The target is the NlpC/P60 domain-containing protein from Chamaesiphon, in a sequence that may be one domain of the full protein.

Target sequence: MYQKILVCALLISASILPAHANSEERDEIFTSEDLYTVAVEAKSWQGTRYRYGGKDKNGIDCSHFVYAVYNRIFEGYDYRMADEYLHDSDFSPTKSPLVGDVIIFPAVGSSSAHMGIITDVQGKKFIGAQTSTGVKEASFASGSYWGKRPYRILSLLPSD

Starting binder, a 64-residue minibinder: MRRKSRISPEFKKRAVLVYNALLHPEKAEEIIAQNPGLSDEDRQLIRDYADGSLDAMRAFLARA

Structure prediction before any mutation:
């Protein structure tokens, strides 16, 4: 059973059913509500300029942006470079993305890795710190620049 | 890794409402109506998010 007040709002955008009934391996778990809070935080960074190695509102890069957002919401969140997410045991690949999940575009040829945070599941949008625009929403729909690159979506929540 | 949220349950509930209003601005009044226990401040916050106000987003997070 889902939380009545919050799930009512989630029904607009929900893409999976929470099945998080097993708590024996964890003392405390988070829910999709925390991932919505990640997305709220992420959107508040819009307009921040890009800076390689940047870590704050004066300039930030893609991996530090995801770190800054997630670390605001989750205690003990460690910094990871974009490519490190592909092998990180805390994140599970998912074909059923949630708002707040991480999207990762691995390095391909001379193109460096990129990453961001899912902001719109149905609209296929994410927000990330991009060299050309700073922190801004972009599309990963199949016909878009990012949708044509290989990508994976990773979640701190288990997927069905 | 055991993950704890820094964010109170009450704040997270509001975050869901305001974010859904951001995604679906035409449903802001429906969201408000479905949550009759909201304060006047929270109702205005939902409307401000529906308008895409970056200032409202930042002000909301300052309360976390």
């Amino acid at each position: 059973m889902y939380q009545k007040i919050l799930v009512c709002a989630l029904l607009i955008s929900a893409s999976i059913l929470p099945a998080h009934a097993n708590s024996e391996e964890r003392d405390e778990i988070f829910t999709s509500e925390d991932l919505y809070t990640v997305a709220v935080e992420a959107k508040s960074w819009q307009g921040t300029r890009y800076r390689y190695g940047g870590k704050d509102k004066n300039g930030i890069d893609c991996s530090h942006f995801v770190y800054a957002v997630y670390n605001r919401i989750f205690e003990g969140y460690d910094y990871r470079m974009a490519d490190e997410y592909l092998h990180d045991s805390d994140f599970s690949p998912t074909k059923s993305p949630l708002v707040g999940d991480v999207i990762i575009f691995p390095a391909v040829g001379s193109s460096s890795a990129h990453m961001g945070i899912i902001t719109d599941v149905q609209g296929k949008k994410f927000i990330g710190a991009q060299t050309s625009t700073g922190v801004k929403e972009a599309s990963f729909a199949s016909g878009s620049y990012w949708g044509k690159r290989p990508y994976r979506i990773l979640s701190l929540l288990p997927s069905d | 890794m055991r993950r704890k949220s820094r964010i109170s349950p009450e704040f997270k509930k509001r975050a869901v409402l305001v974010y859904n209003a951001l995604l679906h601005p035409e449903k802001a009044e429906e969201i408000i109506a479905q949550n009759p226990g909201l304060s006047d401040e929270d109702r205005q916050l939902i409307r401000d998010y529906a308008d895409g106000s970056l200032d409202a987003m930042r002000a909301f997070l300052a309360r976390a």

Every structure here is a computed model, and every change in binding is a model's score of such a predicted interface; none of it has been measured.

The first candidate carries one swap, L22V, in the binder's first helix. It is predicted to bind more weakly than the starting design, so the start remains the parent. L22 lies against the target's K43, and V22 still does, so that contact alone does not account for the loss. The binder does settle into a shifted pose, in which its Y49 no longer reaches the target's V40. The smaller side chain may fill the space less well, but that is only an inference.

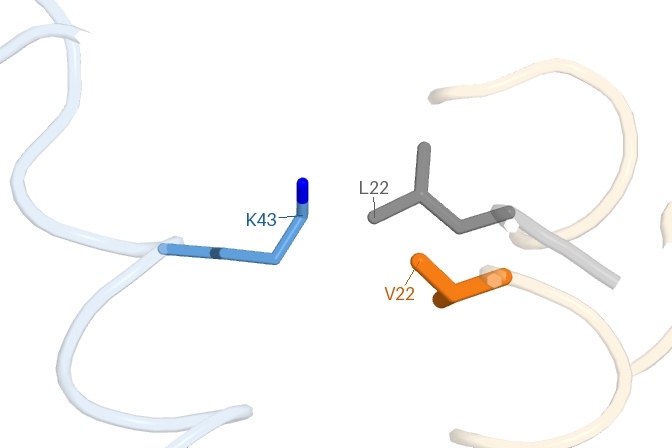
Close-up of L22V near the target's K43, with the old side chain in gray, the new one in orange and the target's residues in blue. In every panel, a dashed line is a polar contact in that particular model; the description keeps to bonds found in a majority of the models.

Next come two swaps together, S5A in the N-terminal loop and L22K in helix 1. The pair is predicted to destabilize the complex severely, and the parent is unchanged. In the parent, S5 hydrogen-bonds to the target's D34 and L22 rests on K43. The model of the double swap is too uncertain to read new contacts from. Alanine cannot make the serine side chain's hydrogen bond, and a lysine near K43 would set two positive charges close together; either could contribute, and the pair does not say which matters more.

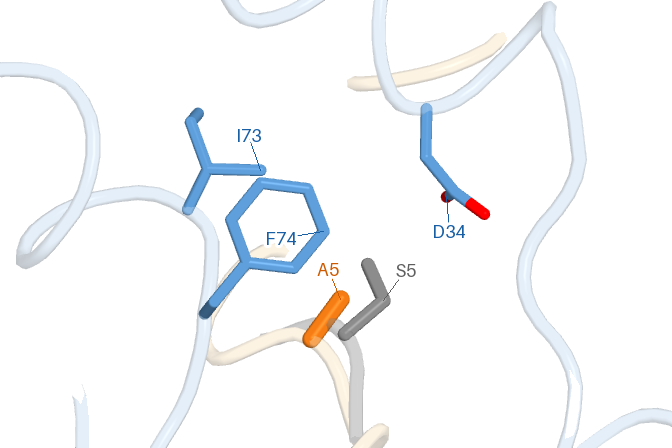
Close-up of S5A, with the target's D34, I73 and F74 drawn.

The third candidate pairs I7M, in the N-terminal loop, with D42N, in helix 3. It is expected to enhance affinity, and it becomes the new parent. I7 touches the target's T37 and I73; M7 keeps I73, gives up T37 and picks up R72. Residue 42 has no steady contact with the target either before or after. The pose shifts again, and Y49 loses V40. Methionine's long, flexible, nonpolar side chain plausibly suits this spot, but with two swaps made at once the gain cannot be assigned to either.

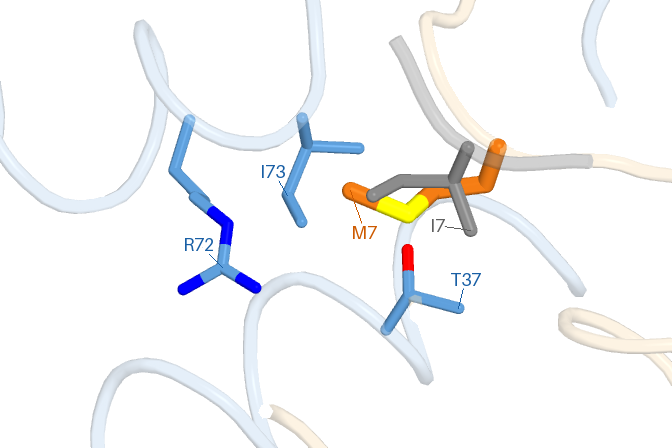
Close-up of I7M, with the target's T37, R72 and I73 drawn.

R3M follows, again in the N-terminal loop. This single swap brings another predicted gain, and the design carrying it is the parent from here on. R3 lies against the target's F30 and L156, and its side chain hydrogen-bonds to the backbone of D90 and L156. M3 gives up those hydrogen bonds but touches F30, Y77, D90 and L156. The likely reason is that a nonpolar side chain is better matched to a patch containing two aromatic rings and a leucine. The one contact lost elsewhere is between the binder's M7 and the target's R72.

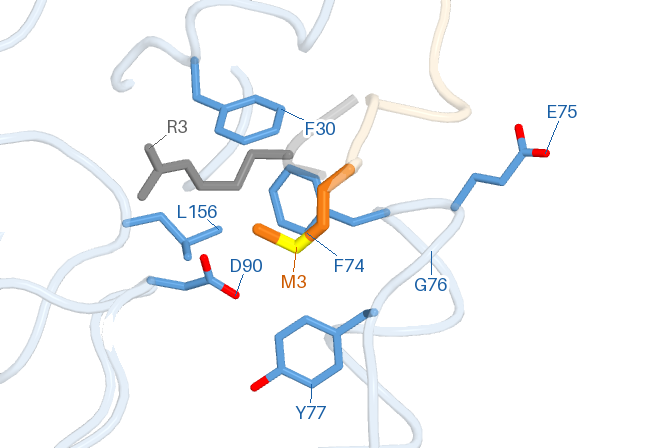
Close-up of R3M, with the target's F30, F74, E75, G76, Y77, D90 and L156 drawn.

Now M1F and R6E are made together, both in the same loop. The combination is predicted to bind more weakly, so the parent stays. F1 gains broad contact, reaching the target's F74, Y77 and L156 as well as the D90 that M1 already touches. R6 is a different story: its side chain hydrogen-bonds to the backbone of N71 and R72, its own backbone pairs with that of I73, and it lies along I73, F74 and E75. E6 replaces all of this with a salt bridge to R72. Nearby, M3 loses Y77 and D90 while gaining D34 and T37, and the backbone pairing with E75 passes from K4 to R2. Losing the arginine's many contacts may outweigh what F1 adds, though the two swaps are not separated.

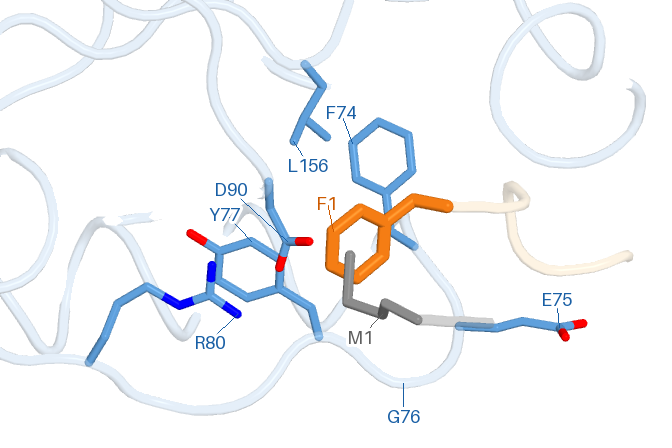
Close-up of M1F, the old binder laid onto the new pose, with the target's F74, E75, G76, Y77, R80, D90 and L156 drawn.

M57D moves to helix 4. Its predicted affinity is about the same as the parent's, and the swap is not carried forward. M57 sits against the target's K43 and S44; D57 keeps S44 but not K43, and no salt bridge to that lysine appears. Around it, S5 loses its hydrogen bond to D34, Y19 loses V40 and L54 loses S44, while R2 gains E25 and A15 gains Y36. These small losses and gains may roughly cancel.

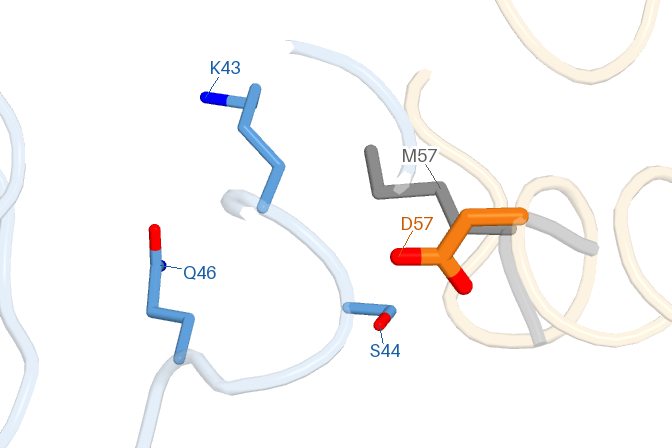
Close-up of M57D, with the target's K43, S44 and Q46 drawn.

In the next candidate the swap is R14Q, in helix 1. It is predicted to stabilize the complex, and it becomes the new parent. Yet neither R14 nor Q14 has any steady contact with the target. Elsewhere R2 gains E25, while S5 loses its bond to D34, K12 loses E33 and R58 loses its hydrogen bond to the backbone of S44. On balance the contacts do not explain this gain, and it is better left unexplained than given a story.

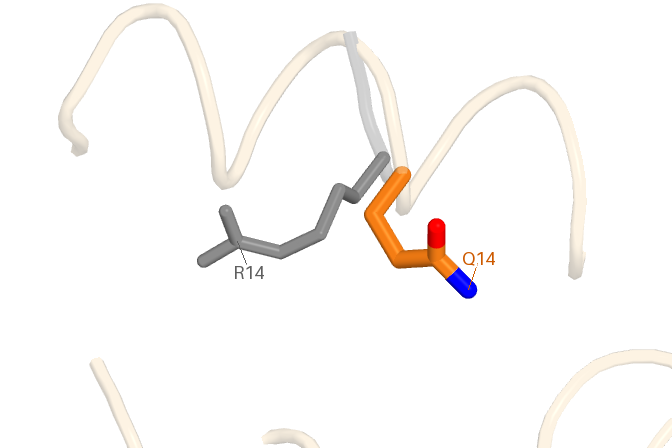
Close-up of R14Q, where no target residue is close enough to be drawn.

One position along helix 1, the swap is A15L. A large predicted loss results, and the parent holds. A15 is a small residue resting on the target's T37. L15 touches both T37 and E33, so it makes more contact of its own, but the whole pose shifts. R2 loses E25, M3 loses F30, and S5 loses the hydrogen bond its backbone makes to E28, although S5, K12 and R58 regain bonds or contacts to D34, E33 and S44. The bulkier side chain probably does not fit here without moving the binder.

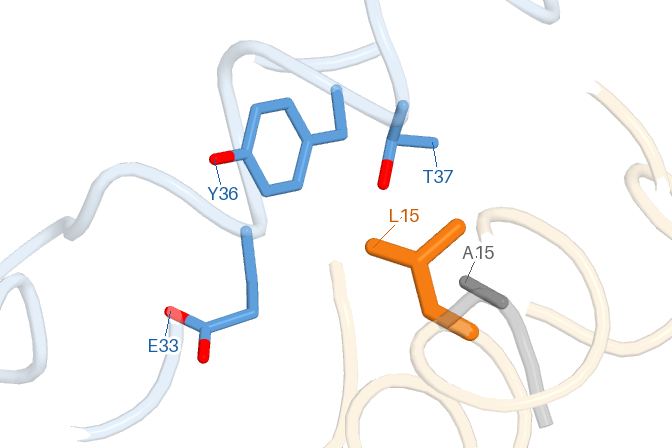
Close-up of A15L, the old binder laid onto the new pose, with the target's E33, Y36 and T37 drawn.

Y19L, also in helix 1, is likewise predicted to bind far more weakly, and it is dropped. Y19 has the widest reach of any residue in the helix: it touches the target's Y36, A39, V40, K43, V99 and T119, and its side chain hydrogen-bonds to the backbone of T119. L19 retains only Y36 and V99. Leucine has neither the aromatic ring nor the hydroxyl, which fits the size of the drop. New contacts from S5 to D34 and from K12 to E33 do not make up for it.

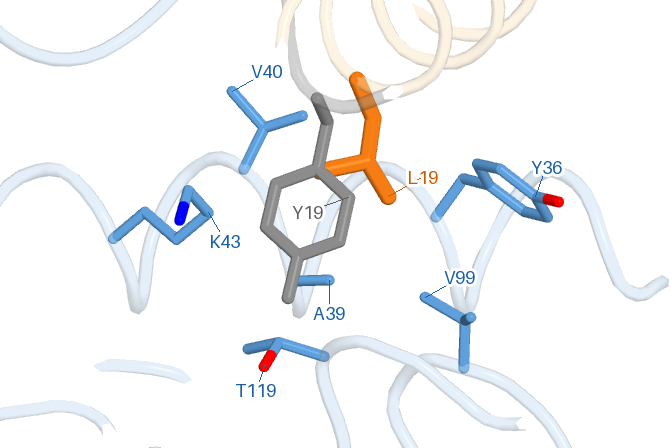
Close-up of Y19L, with the target's Y36, A39, V40, K43, V99 and T119 drawn.

Position 22 comes up again with L22Q. Predicted affinity hardly moves, and the parent stays as it is. L22 rests on the target's K43, whereas Q22 only grazes it, and nothing else at the interface changes. It seems that little of the predicted binding depends on this contact, and that an uncharged polar side chain is acceptable beside the lysine.

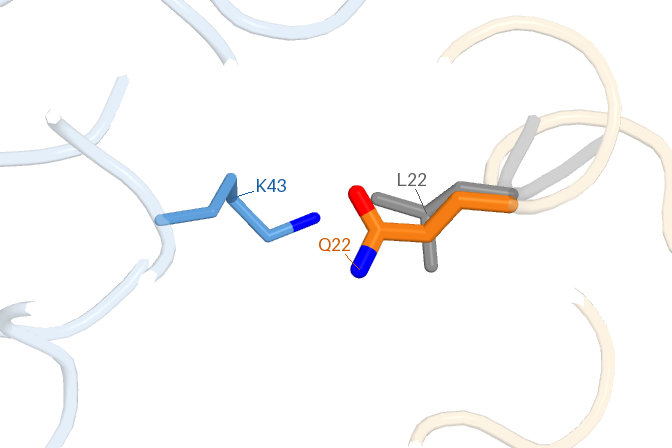
Close-up of L22Q, with the target's K43 drawn.

V16R puts a long, charged side chain into the middle of helix 1. The swap is predicted to destabilize the complex badly, and the parent is kept. V16 nestles against the target's E33 and Y36. R16 still touches Y36 and forms a salt bridge with E33, which looks attractive on paper. But the pose shifts, R2 loses E25, K12 loses T37 and S5's backbone loses E28. The new charge pair apparently does not repay the cost of placing so large a side chain where a compact nonpolar one sat.

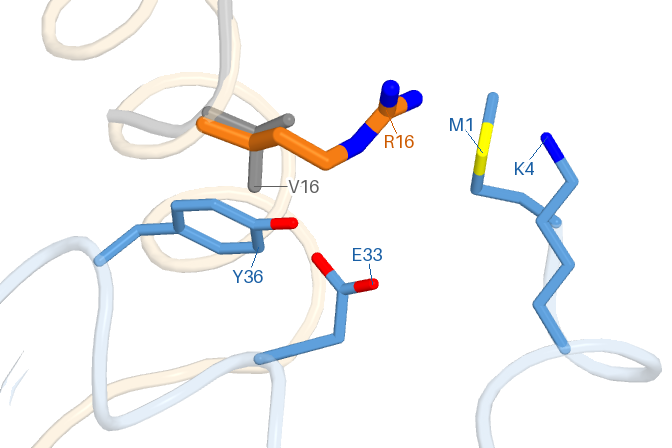
Close-up of V16R, with the target's M1, K4, E33 and Y36 drawn.

Two swaps toward the binder's C-terminal end are then made together: L54H in helix 4 and A64I at the final residue. The pair is expected to reduce affinity greatly, and the parent carries on. Both positions are marginal to begin with. L54 lightly meets the target's K43, S44 and Q46, and H54 has no steady contact; A64 grazes R72, and I64 grazes T37, R72 and I73. Farther off, F11 loses T37, R2 loses E25 and S5 loses E28. Such slight local changes do not explain so large a drop, and neither swap can be singled out.

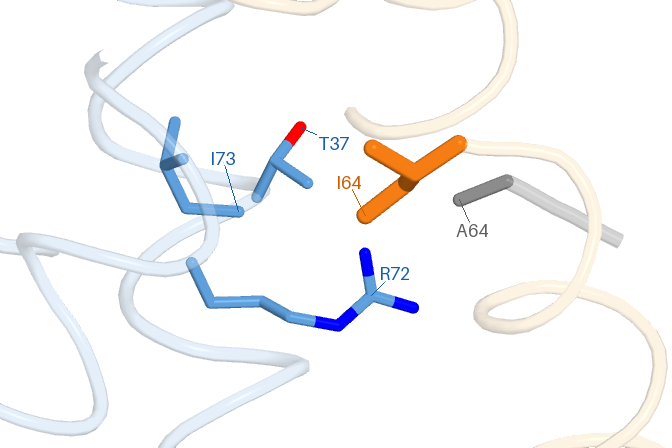
Close-up of A64I, with the target's T37, R72 and I73 drawn.

M3R restores the original arginine at position 3, now in the background of the later swaps. It is predicted to bind more weakly, so M3 stays. M3 covers the target's F30, Y77, D90 and L156. R3 keeps only D90, with which it forms a salt bridge, and it brings its positive charge near that of R80. This agrees with the earlier R3M result: nonpolar coverage of the patch seems to be worth more than a single charge pair.

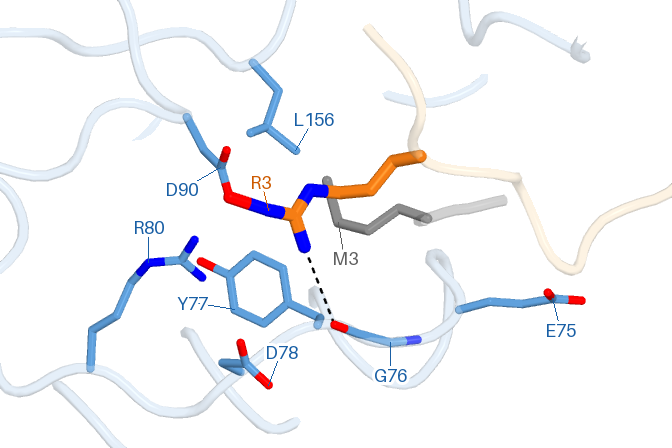
Close-up of M3R, with the target's E75, G76, Y77, D78, R80, D90 and L156 drawn.

With S5N, the N-terminal loop gets a slightly longer polar residue. The prediction is essentially level with the parent, which is retained. S5 makes a backbone hydrogen bond to the target's E28 and lies against F74. N5 keeps F74 and exchanges E28 for hydrogen bonds to D34 and T37. Meanwhile K12 loses its contact with D34, and R58 regains its bond to the backbone of S44. One set of polar contacts seems to stand in for another.

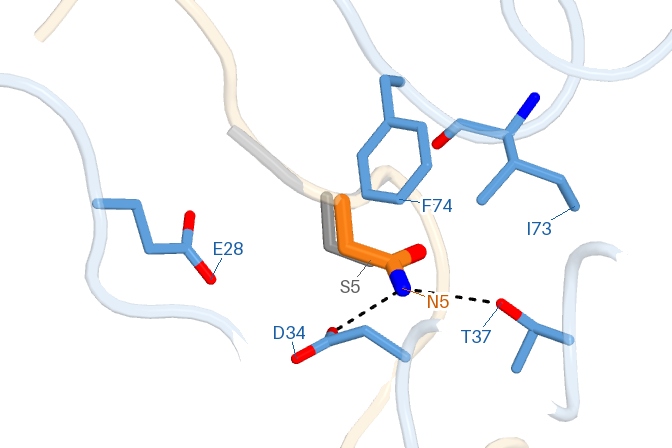
Close-up of S5N, with the target's E28, D34, T37, I73 and F74 drawn.

L22N gives position 22 another uncharged polar side chain. Here too the model sees no real difference in affinity, and the parent does not change. The leucine's contact with the target's K43 becomes a hydrogen bond to the same residue. The polar bond probably offsets the lost nonpolar contact.

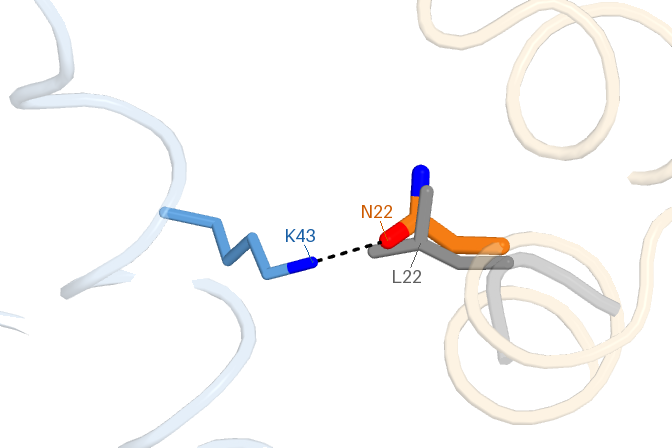
Close-up of L22N, with the target's K43 drawn.

M57H returns to helix 4. It brings a large predicted loss of affinity, and M57 is kept. M57 rests on the target's K43; H57 keeps that contact and adds V40, so its own contacts would not suggest a penalty. The damage shows elsewhere: Y19 and L22 both lose K43, and M3 loses L156, against gains from K12 to E33 and N20 to Y36. The ring may disturb its surroundings, but the cause is not certain.

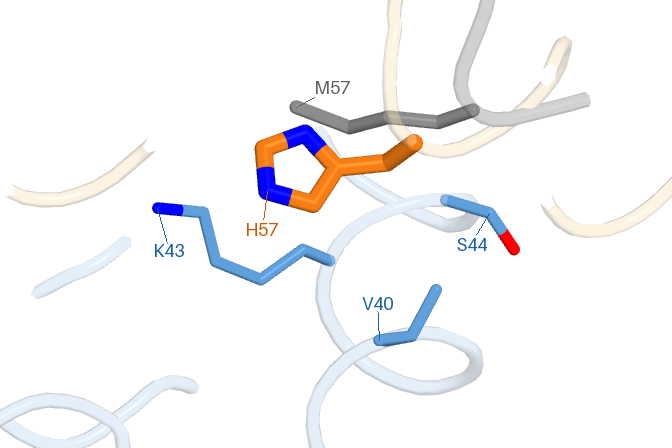
Close-up of M57H, with the target's V40, K43 and S44 drawn.

R2N, near the start of the N-terminal loop, leaves predicted binding about where it was, and the parent stands. R2 reaches the target's E25, while N2 has only a glancing contact with E75. Opposite charges make the R2 contact look useful, but it appears to contribute little to the prediction.

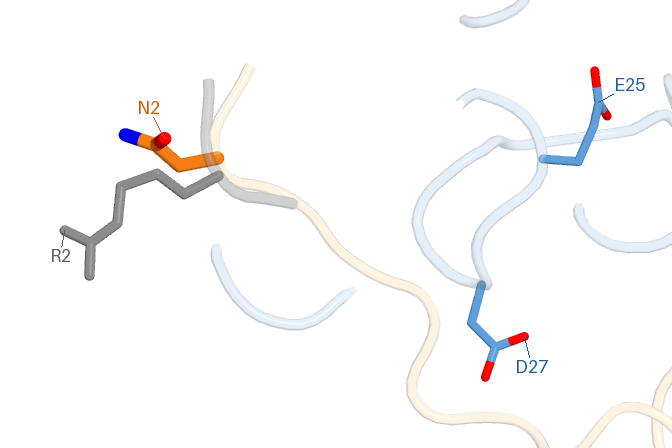
Close-up of R2N, with the target's E25 and D27 drawn.

The best design overall is therefore the one that combines I7M, D42N, R3M and R14Q. It is predicted to bind far more tightly than the starting binder.

Final binder: MRMKSRMSPEFKKQAVLVYNALLHPEKAEEIIAQNPGLSDENRQLIRDYADGSLDAMRAFLARA

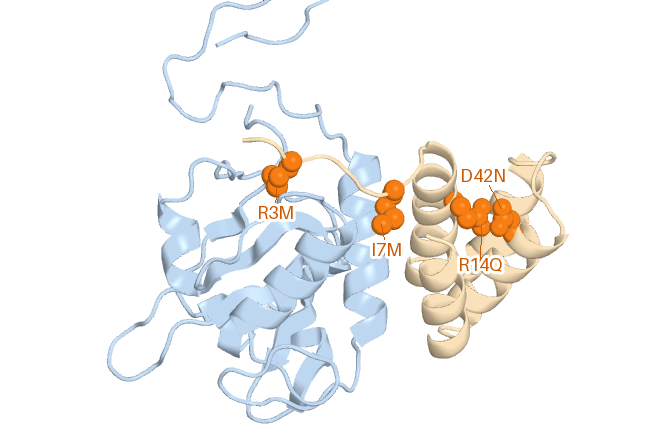
The whole final complex, with the target in pale blue, the binder in pale orange and the side chains that differ from the start as orange spheres.

What this target wants, as far as the predictions go, is an N-terminal loop and a first helix that fit it closely. In the loop, position 3 favors a nonpolar side chain over F30, Y77 and L156; arginine there does worse in both directions of the test. Methionine at position 7 is a reasonable choice against I73, though its gain came together with D42N. R6 is worth keeping for its many contacts around N71 to E75, with the caution that R6E was only seen alongside M1F. Positions 2 and 5 are more forgiving: asparagine is tolerated at each.

In helix 1, the predictions most clearly favor a tyrosine at 19, where a broad aromatic side chain that can also hydrogen-bond meets Y36, V40, V99 and T119. Positions 15 and 16 call for compact nonpolar residues, since a larger leucine at 15 and a charged arginine at 16 are both heavily penalized. Position 22, beside K43, accepts leucine, glutamine or asparagine; valine did worse in the starting background, and lysine is a doubtful choice, though it was only seen with S5A. Q14 is favored for reasons the contacts do not reveal.

In helix 4, position 57 tolerates methionine or aspartate but not histidine. F60 and L61 cover V40 in the final model but were never varied, so their importance is untested. The broader lesson is to avoid judging a swap by its new contact alone: A15L, V16R and M57H each add one, and each is predicted to cost the complex dearly.